Mutating a nanobody against a DUF6723 family protein

The target was a DUF6723 family protein from Burkholderiaceae, possibly just one domain of it. The site was a helical stretch with aromatic and aliphatic side chains, flanked by loops and a strand.

Target sequence: MASPKGTRADYQVTVSTQKTPRGYVAKLKVIRLVDRRTIYPFFGGKAMPSFVDWEQARTFGFEYGWPLVDGDIAVPEP

Starting nanobody (VHH): EVQLQASGGGLVQAGGSLRLSCAASGRTEGVYIIAWFRQAPGKEREFVTAIDLPVGSTSYTDSVKGRFTISRDNAKNTVYLEMNSLKPEDTAVYYCATPGFAKPRLNLPPSVYAYWGQGTQVTVSS

This is the structural model for those sequences.
Amino acid sequence: MASPKGTRADYQVTVSTQKTPRGYVAKLKVIRLVDRRTIYPFFGGKAMPSFVDWEQARTFGFEYGWPLVDGDIAVPEP
Amino acid sequence: EVQLQASGGGLVQAGGSLRLSCAASGRTEGVYIIAWFRQAPGKEREFVTAIDLPVGSTSYTDSVKGRFTISRDNAKNTVYLEMNSLKPEDTAVYYCATPGFAKPRLNLPPSVYAYWGQGTQVTVSS
């Protein structure tokens, strides 16, 4: 049986958006709940791509955030 | 399974330029990071540069900063490494690699990378 440790349910992915002169960008935070480790801080997203549409930015945030969760499941941050 | 194909190596005089390519094929939906490593004779593989494909952020080892530029063409699943102002100490086999998942930082040890391309030789003569 594959290891049951670490599933997406053990993480919190939070996305908000910020309006900038370039358009909307995602603000993404990923927290590992067992130890409240911040995997991706909001400020860590400074190079986020910009979008014309607020909803596109939010969608990008989740589409990037969940792969970061999968990466921490595979190779946990200490 | 993802496959990576590195190409573009060659022989160049010091001060010259080369452009390497890393093309991803197969199961590319899990390719979020592509990194370049290099290995000189008798030395361990060392991190050179990496790019985060969704975000476009990059990281470079200090010795290549300002001389090397990593870029992407997501439509072609290809990453490029433009190497300028080449020095004899840049001589190595260059490998591209991906861990198969996303990470918040790009300067990761080789042991994290599950998929490796075959190397391409870069030789810089003085």

Numbering is sequential along each chain and follows no antibody scheme. The nanobody's CDR2 sat against target Ala47, Phe60 and Tyr64, its CDR1 touched target Pro67, and its CDR3 followed the helix out to target Glu77. All structures and binding outcomes here were computed, and none came from an experiment.

1. The interaction made by the P54I variant was predicted to keep the strength of the running best, here the starting design. Binder Pro54, in CDR2, rested against target Phe60 and Tyr64, and isoleucine met the same two rings. Either nonpolar side chain apparently suited this aromatic patch, and proline stayed.

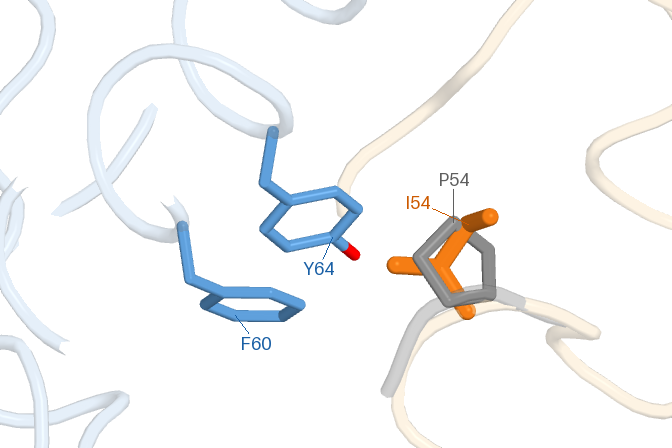
P54I is shown with the old side chain in gray, the new one in orange, and target Phe60 and Tyr64 in blue. Throughout, dashed lines are the polar contacts of just the one model drawn; the text counts only contacts that most of the models share.

2. D52A+P54A+V55S+P104A was worth a look, because it hardly moved predicted binding. In the binder's CDR2, Ala52 gave up a hydrogen bond to target Tyr64, Ala54 still met both rings, and Ser55 exchanged nonpolar contacts for a backbone hydrogen bond with target Ala47. In CDR3, Ala104 kept target Tyr40 but lost Leu68. New contacts from binder Tyr32 and Ala102 to target Tyr64 may have compensated. The set was not kept.

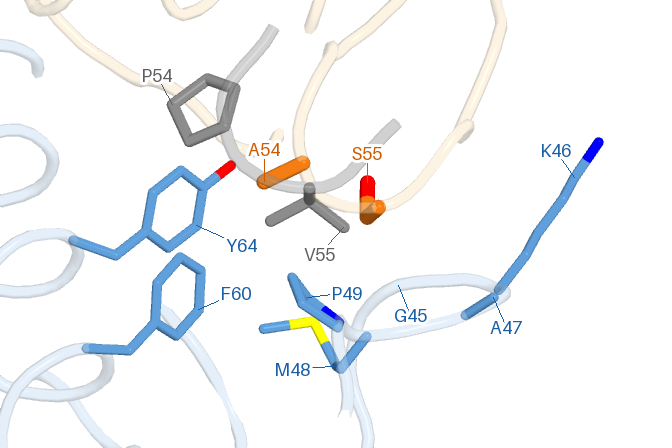
V55S and P54A are shown with target residues including Ala47, Phe60 and Tyr64.

3. Predicted affinity for the K103R variant stayed about the same. Binder Lys103, in CDR3, touched target Gly71, hydrogen-bonded to the Val75 backbone and formed a salt bridge with Glu77. Arginine did all of this and also leaned against target Val75. Both side chains are long and positive, which probably made them interchangeable. Lysine stayed.

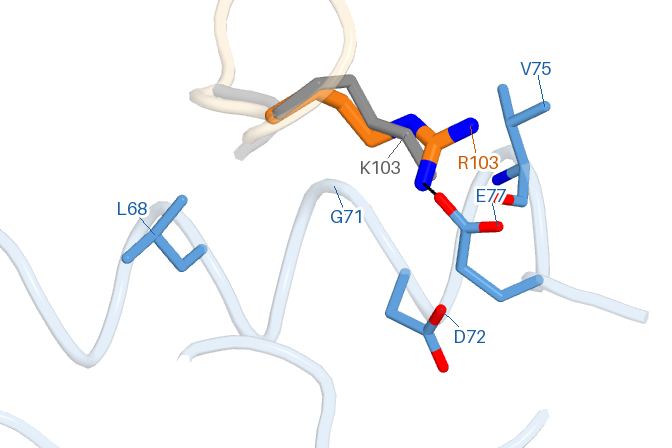
K103R is shown with target Leu68, Gly71, Asp72, Val75 and Glu77.

4. The modelled interaction of the V55F variant lost strength against the running best. Binder Val55 touched target Ala47, Phe60 and Tyr64, and phenylalanine added Lys46, Met48 and Pro49. Elsewhere, binder Asp52 gained a salt bridge with target Lys46 but no longer nestled against Tyr64, and CDR3 lost contacts with target Tyr40 and Val75. The bulky ring may have shifted the binder enough to outweigh its extra contacts.

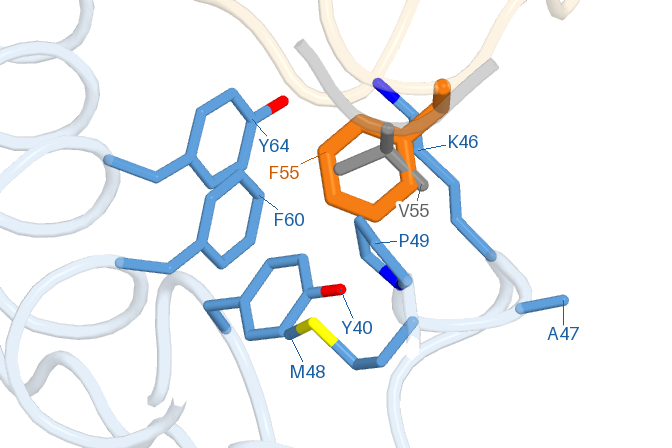
V55F is shown with target Tyr40, Lys46 through Pro49, Phe60 and Tyr64.

5. D52W deserved a look, because it severely impaired predicted binding. Like the aspartate, binder Trp52 touched and hydrogen-bonded to target Tyr64, and it also reached Leu68. However, binder Pro54 came away from target Phe60. Crowding by the large indole was a plausible cause, though the contacts alone did not explain so large a drop.

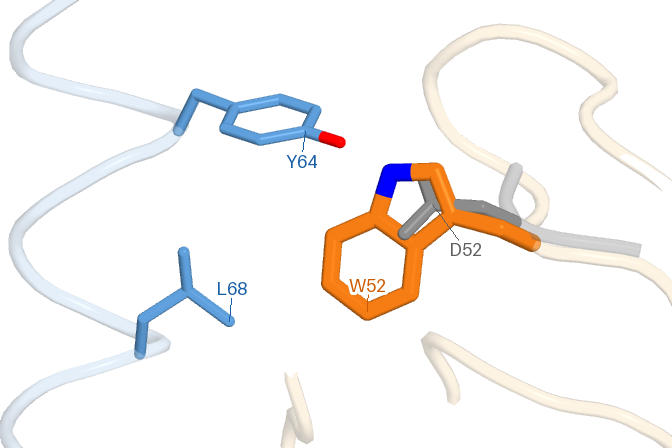
D52W is shown with target Tyr64 and Leu68.

6. Predicted affinity for the P54Q+V55I+F101Y+A102L variant went down sharply. Binder Pro54 and Val55 had covered the aromatic patch, while in CDR3, Phe101 had lain over target Gly71, Ala74 and Val75, and Ala102 against target Pro67 and Leu68. The variant could not be placed reliably on the target. Enlarging four interface residues at once may have spoiled the fit, but no single mutation could be blamed.

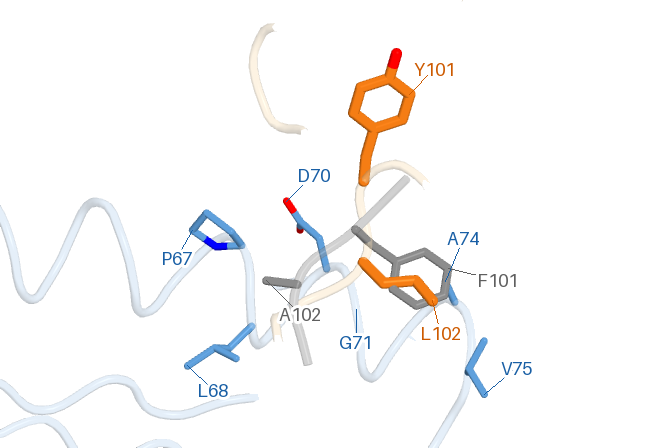
A102L and F101Y are laid onto the earlier design's pose, beside target residues including Pro67, Leu68, Gly71 and Ala74.

7. The interaction made by the Y32F+P54I+K103L+V112T variant was computed to be far weaker than that of the running best. No dependable binding geometry emerged. Previously, binder Tyr32 had rested on target Pro67, and Val112 in CDR3 had grazed target Val75. Leucine at binder position 103 could not form the salt bridge to target Glu77, making it a reasonable suspect, though it was not tested alone.

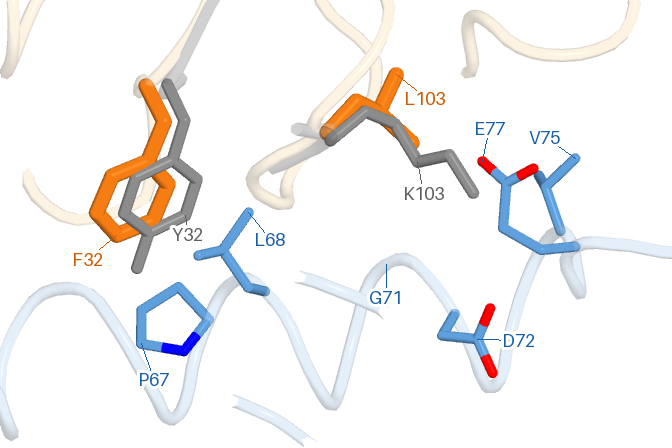
K103L and Y32F are shown with target residues including Pro67, Gly71, Val75 and Glu77.

8. V55I was worth a look, because it improved predicted binding. Binder Ile55 kept target Phe60 and Tyr64 and reached Pro49 in place of Ala47, while binder Pro104 lost target Tyr40. One extra carbon probably filled this nonpolar space better than valine, without the disruptive bulk of phenylalanine. The variant became the running best.

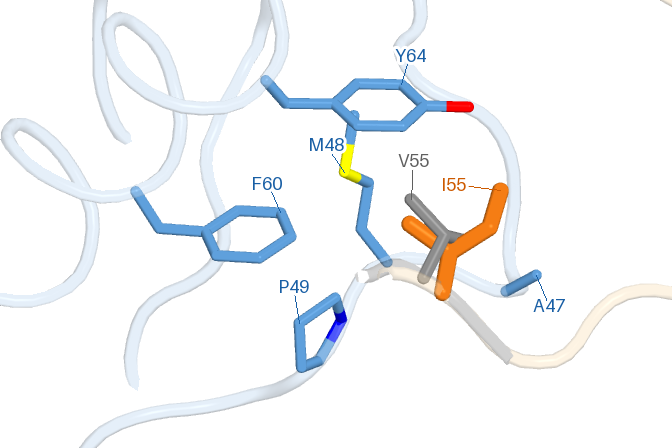
V55I is shown with target Ala47, Met48, Pro49, Phe60 and Tyr64.

9. Predicted affinity for the P54A+I55V+K103Q+R105G variant fell steeply, and its position on the target was uncertain. The mutations shrank two binder side chains on the aromatic patch and removed the charges of Lys103 and Arg105, both of which had formed salt bridges with target Glu77. Weakening both ends of the interface together may have been too much.

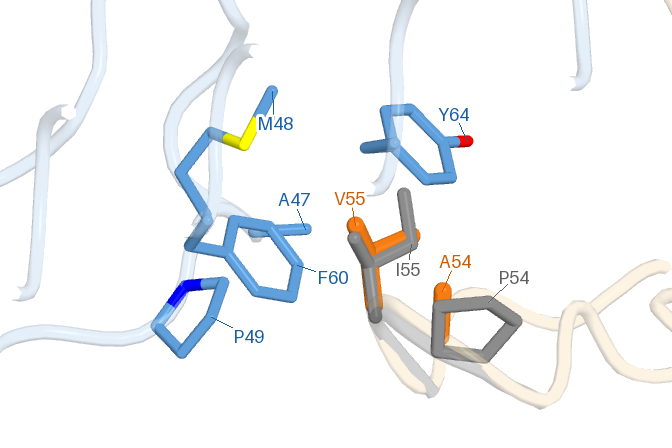
I55V and P54A are laid onto the earlier design's pose, beside target Ala47 through Pro49, Phe60 and Tyr64.

10. The modelled interaction of the Y32F variant kept the strength of the running best. Binder Phe32, in CDR1, lay against target Pro67 as tyrosine had, suggesting that the hydroxyl was dispensable. Aromatic faces often sit well against proline rings. CDR3 gained contacts with target Gly71 and Val75 and lost one with Leu68. The running best was unchanged.

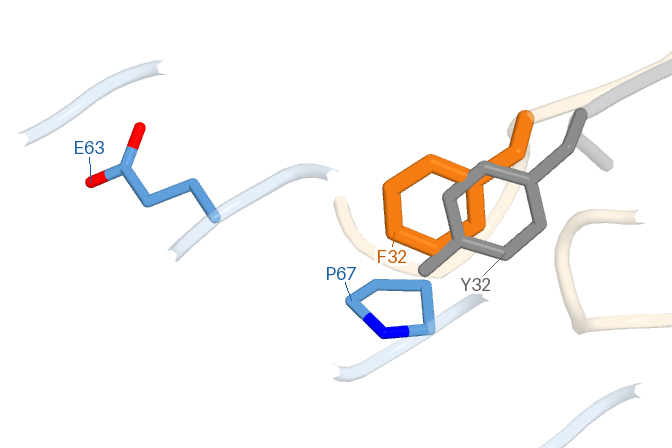
Y32F is shown with target Glu63 and Pro67.

11. Y32F+S57D+G100T+A114S merited a look, because it improved predicted binding. Binder Ser57, in CDR2, had only brushed target Ala47, whereas Asp57 settled against target Gly45 and Lys46 and hydrogen-bonded to the Lys46 backbone. Binder Phe32 stayed on target Pro67, and CDR3 positions 100 and 114 made no lasting contact before or after. Binder Ala102 gained contact with target Tyr64 and a backbone hydrogen bond with Pro67. The new hold on the loop was a plausible explanation, but S57D was not isolated. All four mutations were carried forward.

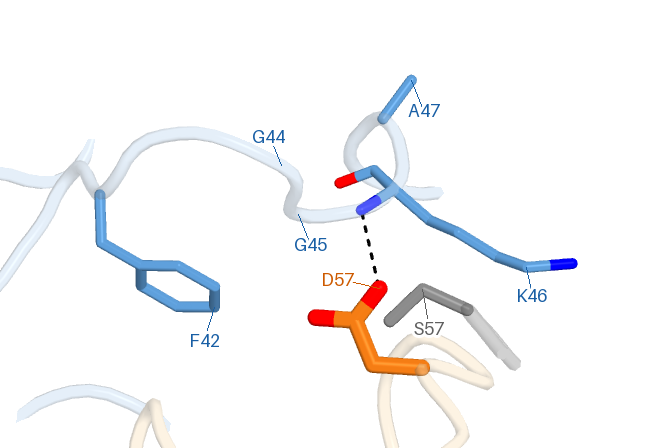
S57D is shown with target Phe42 and Gly44 through Ala47.

12. Predicted affinity for the R105K variant stayed about the same. In this running best, binder Arg105 had only a marginal contact with target Glu77, and lysine made no persistent contact at all. With binder Lys103 supplying the salt bridge, there was probably little to lose. Arginine stayed.

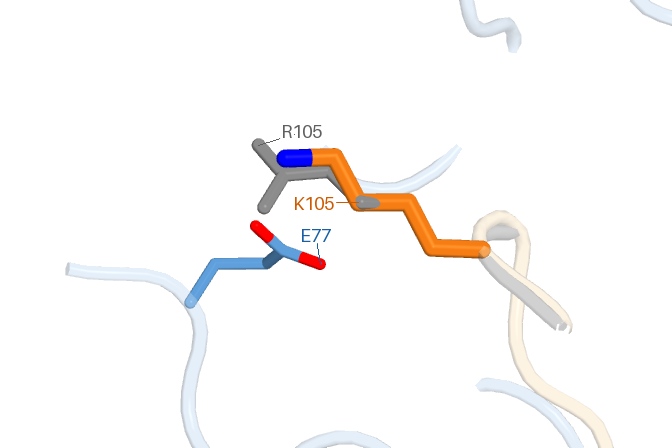
R105K is shown with target Glu77.

13. The interaction made by the F32S+P54R+D57E+F101I variant was predicted to lose much of its strength against the running best. Binder Ser32 lost target Pro67, and binder Arg54 traded target Phe60 for a hydrogen bond to the Glu63 backbone. Binder Glu57 released target Gly45 and Lys46, while binder Ile101 met target Val75 instead of Asp70, Gly71 and Ala74. With all three CDRs disturbed, the loss could not be assigned to one mutation.

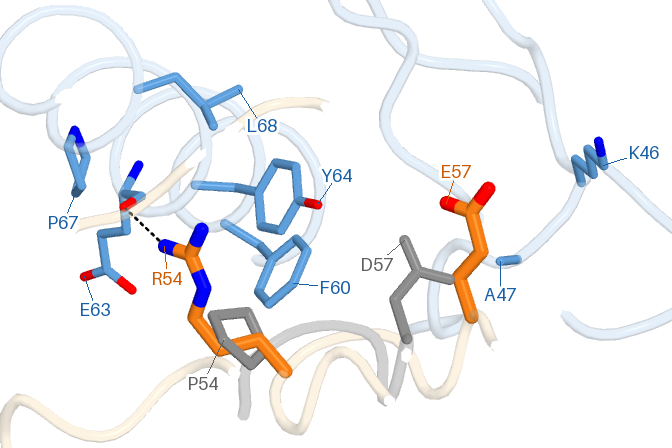
P54R and D57E are shown with target residues including Lys46, Ala47, Phe60, Glu63 and Tyr64.

14. F101S was worth a look, because it impaired predicted binding. Binder Phe101 had covered target Asp70, Gly71 and Ala74. Serine kept Asp70 and hydrogen-bonded to the target's Pro67 backbone, while binder Asp57 lost its hydrogen bond to target Lys46. Glycine and alanine leave a shallow surface on a helix, and a broad ring probably suited it better than a small polar group.

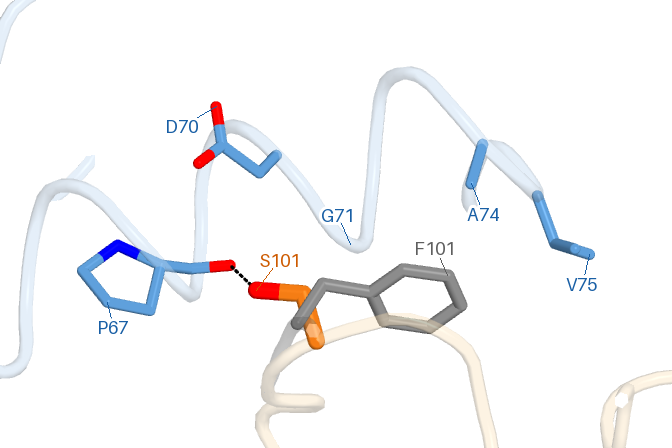
F101S is shown with target Pro67, Asp70, Gly71, Ala74 and Val75.

15. Predicted affinity for the F32G+P54V+G56N+P104T variant dropped a long way. Binder Gly32 no longer held target Pro67, and binder Thr104 met target Tyr40 instead of Phe42 and Leu68. In CDR2, Val54 kept the aromatic patch, Asn56 made no stable contact, and Asp57 exchanged its hydrogen bond to the target's Lys46 backbone for a salt bridge. Every mutation involved glycine or proline, so altered loop shapes may have contributed.

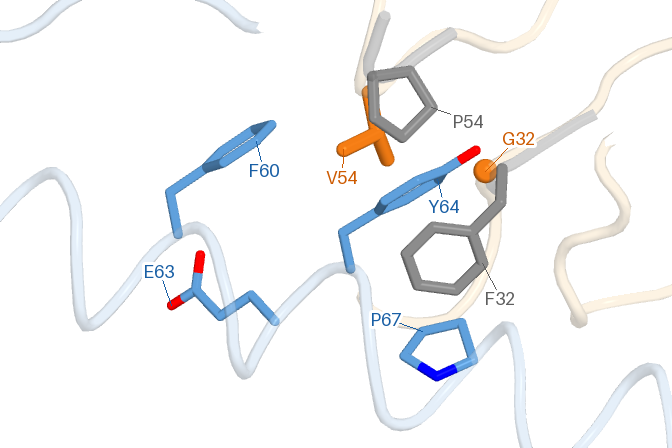
P54V and F32G are shown with target Phe60, Glu63, Tyr64 and Pro67.

16. The computed interaction of the T100N variant was about as strong as that of the running best. Neither threonine nor asparagine at this CDR3 position engaged the target consistently, which probably explained why the polar swap mattered so little. Threonine stayed.

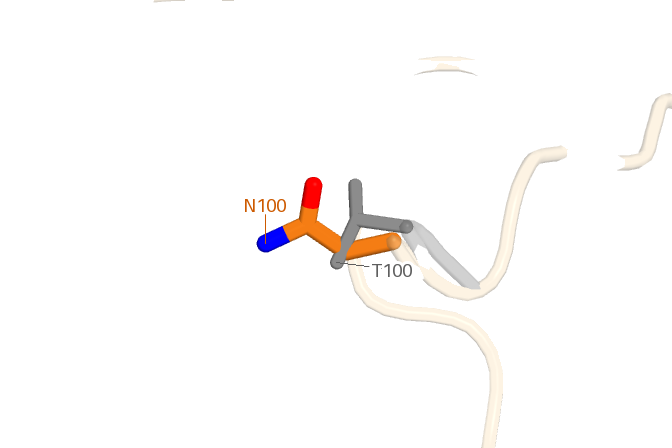
T100N is shown with no target residue close enough to be drawn.

17. F32D deserved a look, because it greatly impaired predicted binding. Binder Asp32 only skimmed target Pro67, where the ring had rested. CDR2 suffered too, as Pro54 lost target Phe60 and Asp57 lost target Gly45 and its hydrogen bond to Lys46. Removing the ring probably cost a support for the whole pose, and a negative charge near target Glu63 may have added repulsion.

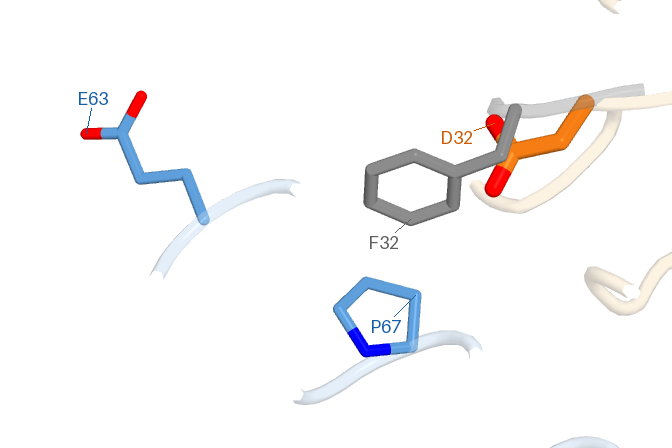
F32D is shown with target Glu63 and Pro67.

18. Predicted affinity for the F32V+G56L+F101S+V112P variant went down sharply, and no trustworthy bound arrangement was found. Binder Phe32 and Phe101 had covered the target helix, with binder Gly56 just reaching target Lys46 and binder Val112 touching target Val75. F101S had hurt less on its own, so the other mutations probably added to the damage, in unknown shares.

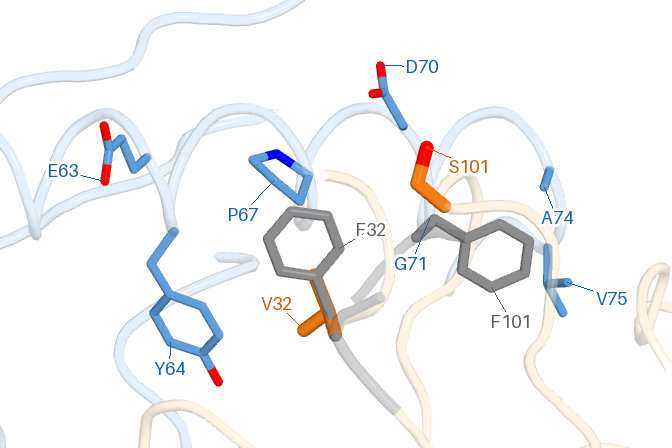
F101S and F32V are laid onto the earlier design's pose, beside target residues including Pro67, Asp70, Gly71 and Ala74.

The best design overall came from trial 11 and carried Y32F+V55I+S57D+G100T+A114S. It was predicted to bind far better than the starting nanobody, with a confidently modelled interface.

Final sequence: EVQLQASGGGLVQAGGSLRLSCAASGRTEGVFIIAWFRQAPGKEREFVTAIDLPIGDTSYTDSVKGRFTISRDNAKNTVYLEMNSLKPEDTAVYYCATPTFAKPRLNLPPSVYSYWGQGTQVTVSS

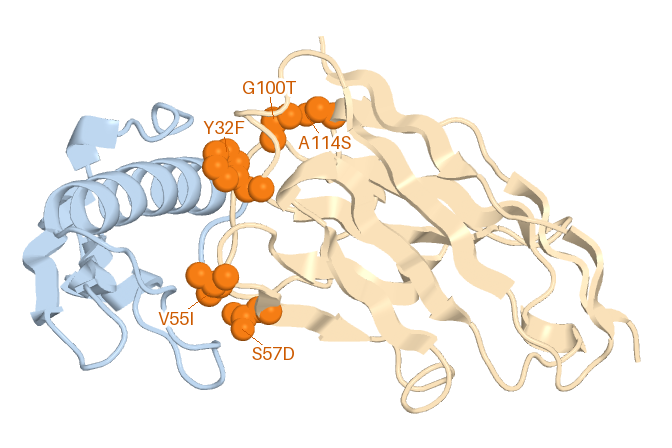
The final complex is shown with the target in pale blue, the binder in pale orange, and side chains that differ from the start as orange spheres.

For this target, the predictions favored nonpolar coverage of the helix with a polar attachment at each end. That meant an aromatic ring at binder position 32 against target Pro67, and phenylalanine at binder position 101 over target Asp70, Gly71 and Ala74. Target Phe60 and Tyr64 suited moderately sized nonpolar residues, with proline or isoleucine at binder position 54 and preferably isoleucine at 55. Binder Asp52, Ala102 and Pro104 filled in around target Tyr64 and Leu68, although alanine at 52 and 104 was tolerated in one combination.

At the ends, the favored designs had lysine or arginine at binder position 103 for target Glu77, and the best had aspartate at binder position 57 for the target's Lys46 backbone. The need for either was inferred from contacts and combined mutations. Binder positions 100 and 105 accepted conservative swaps. The predictions argued against large aromatics at binder positions 52 and 55, even when they added contacts, and against trading the rings at 32 and 101 for small polar or acidic side chains.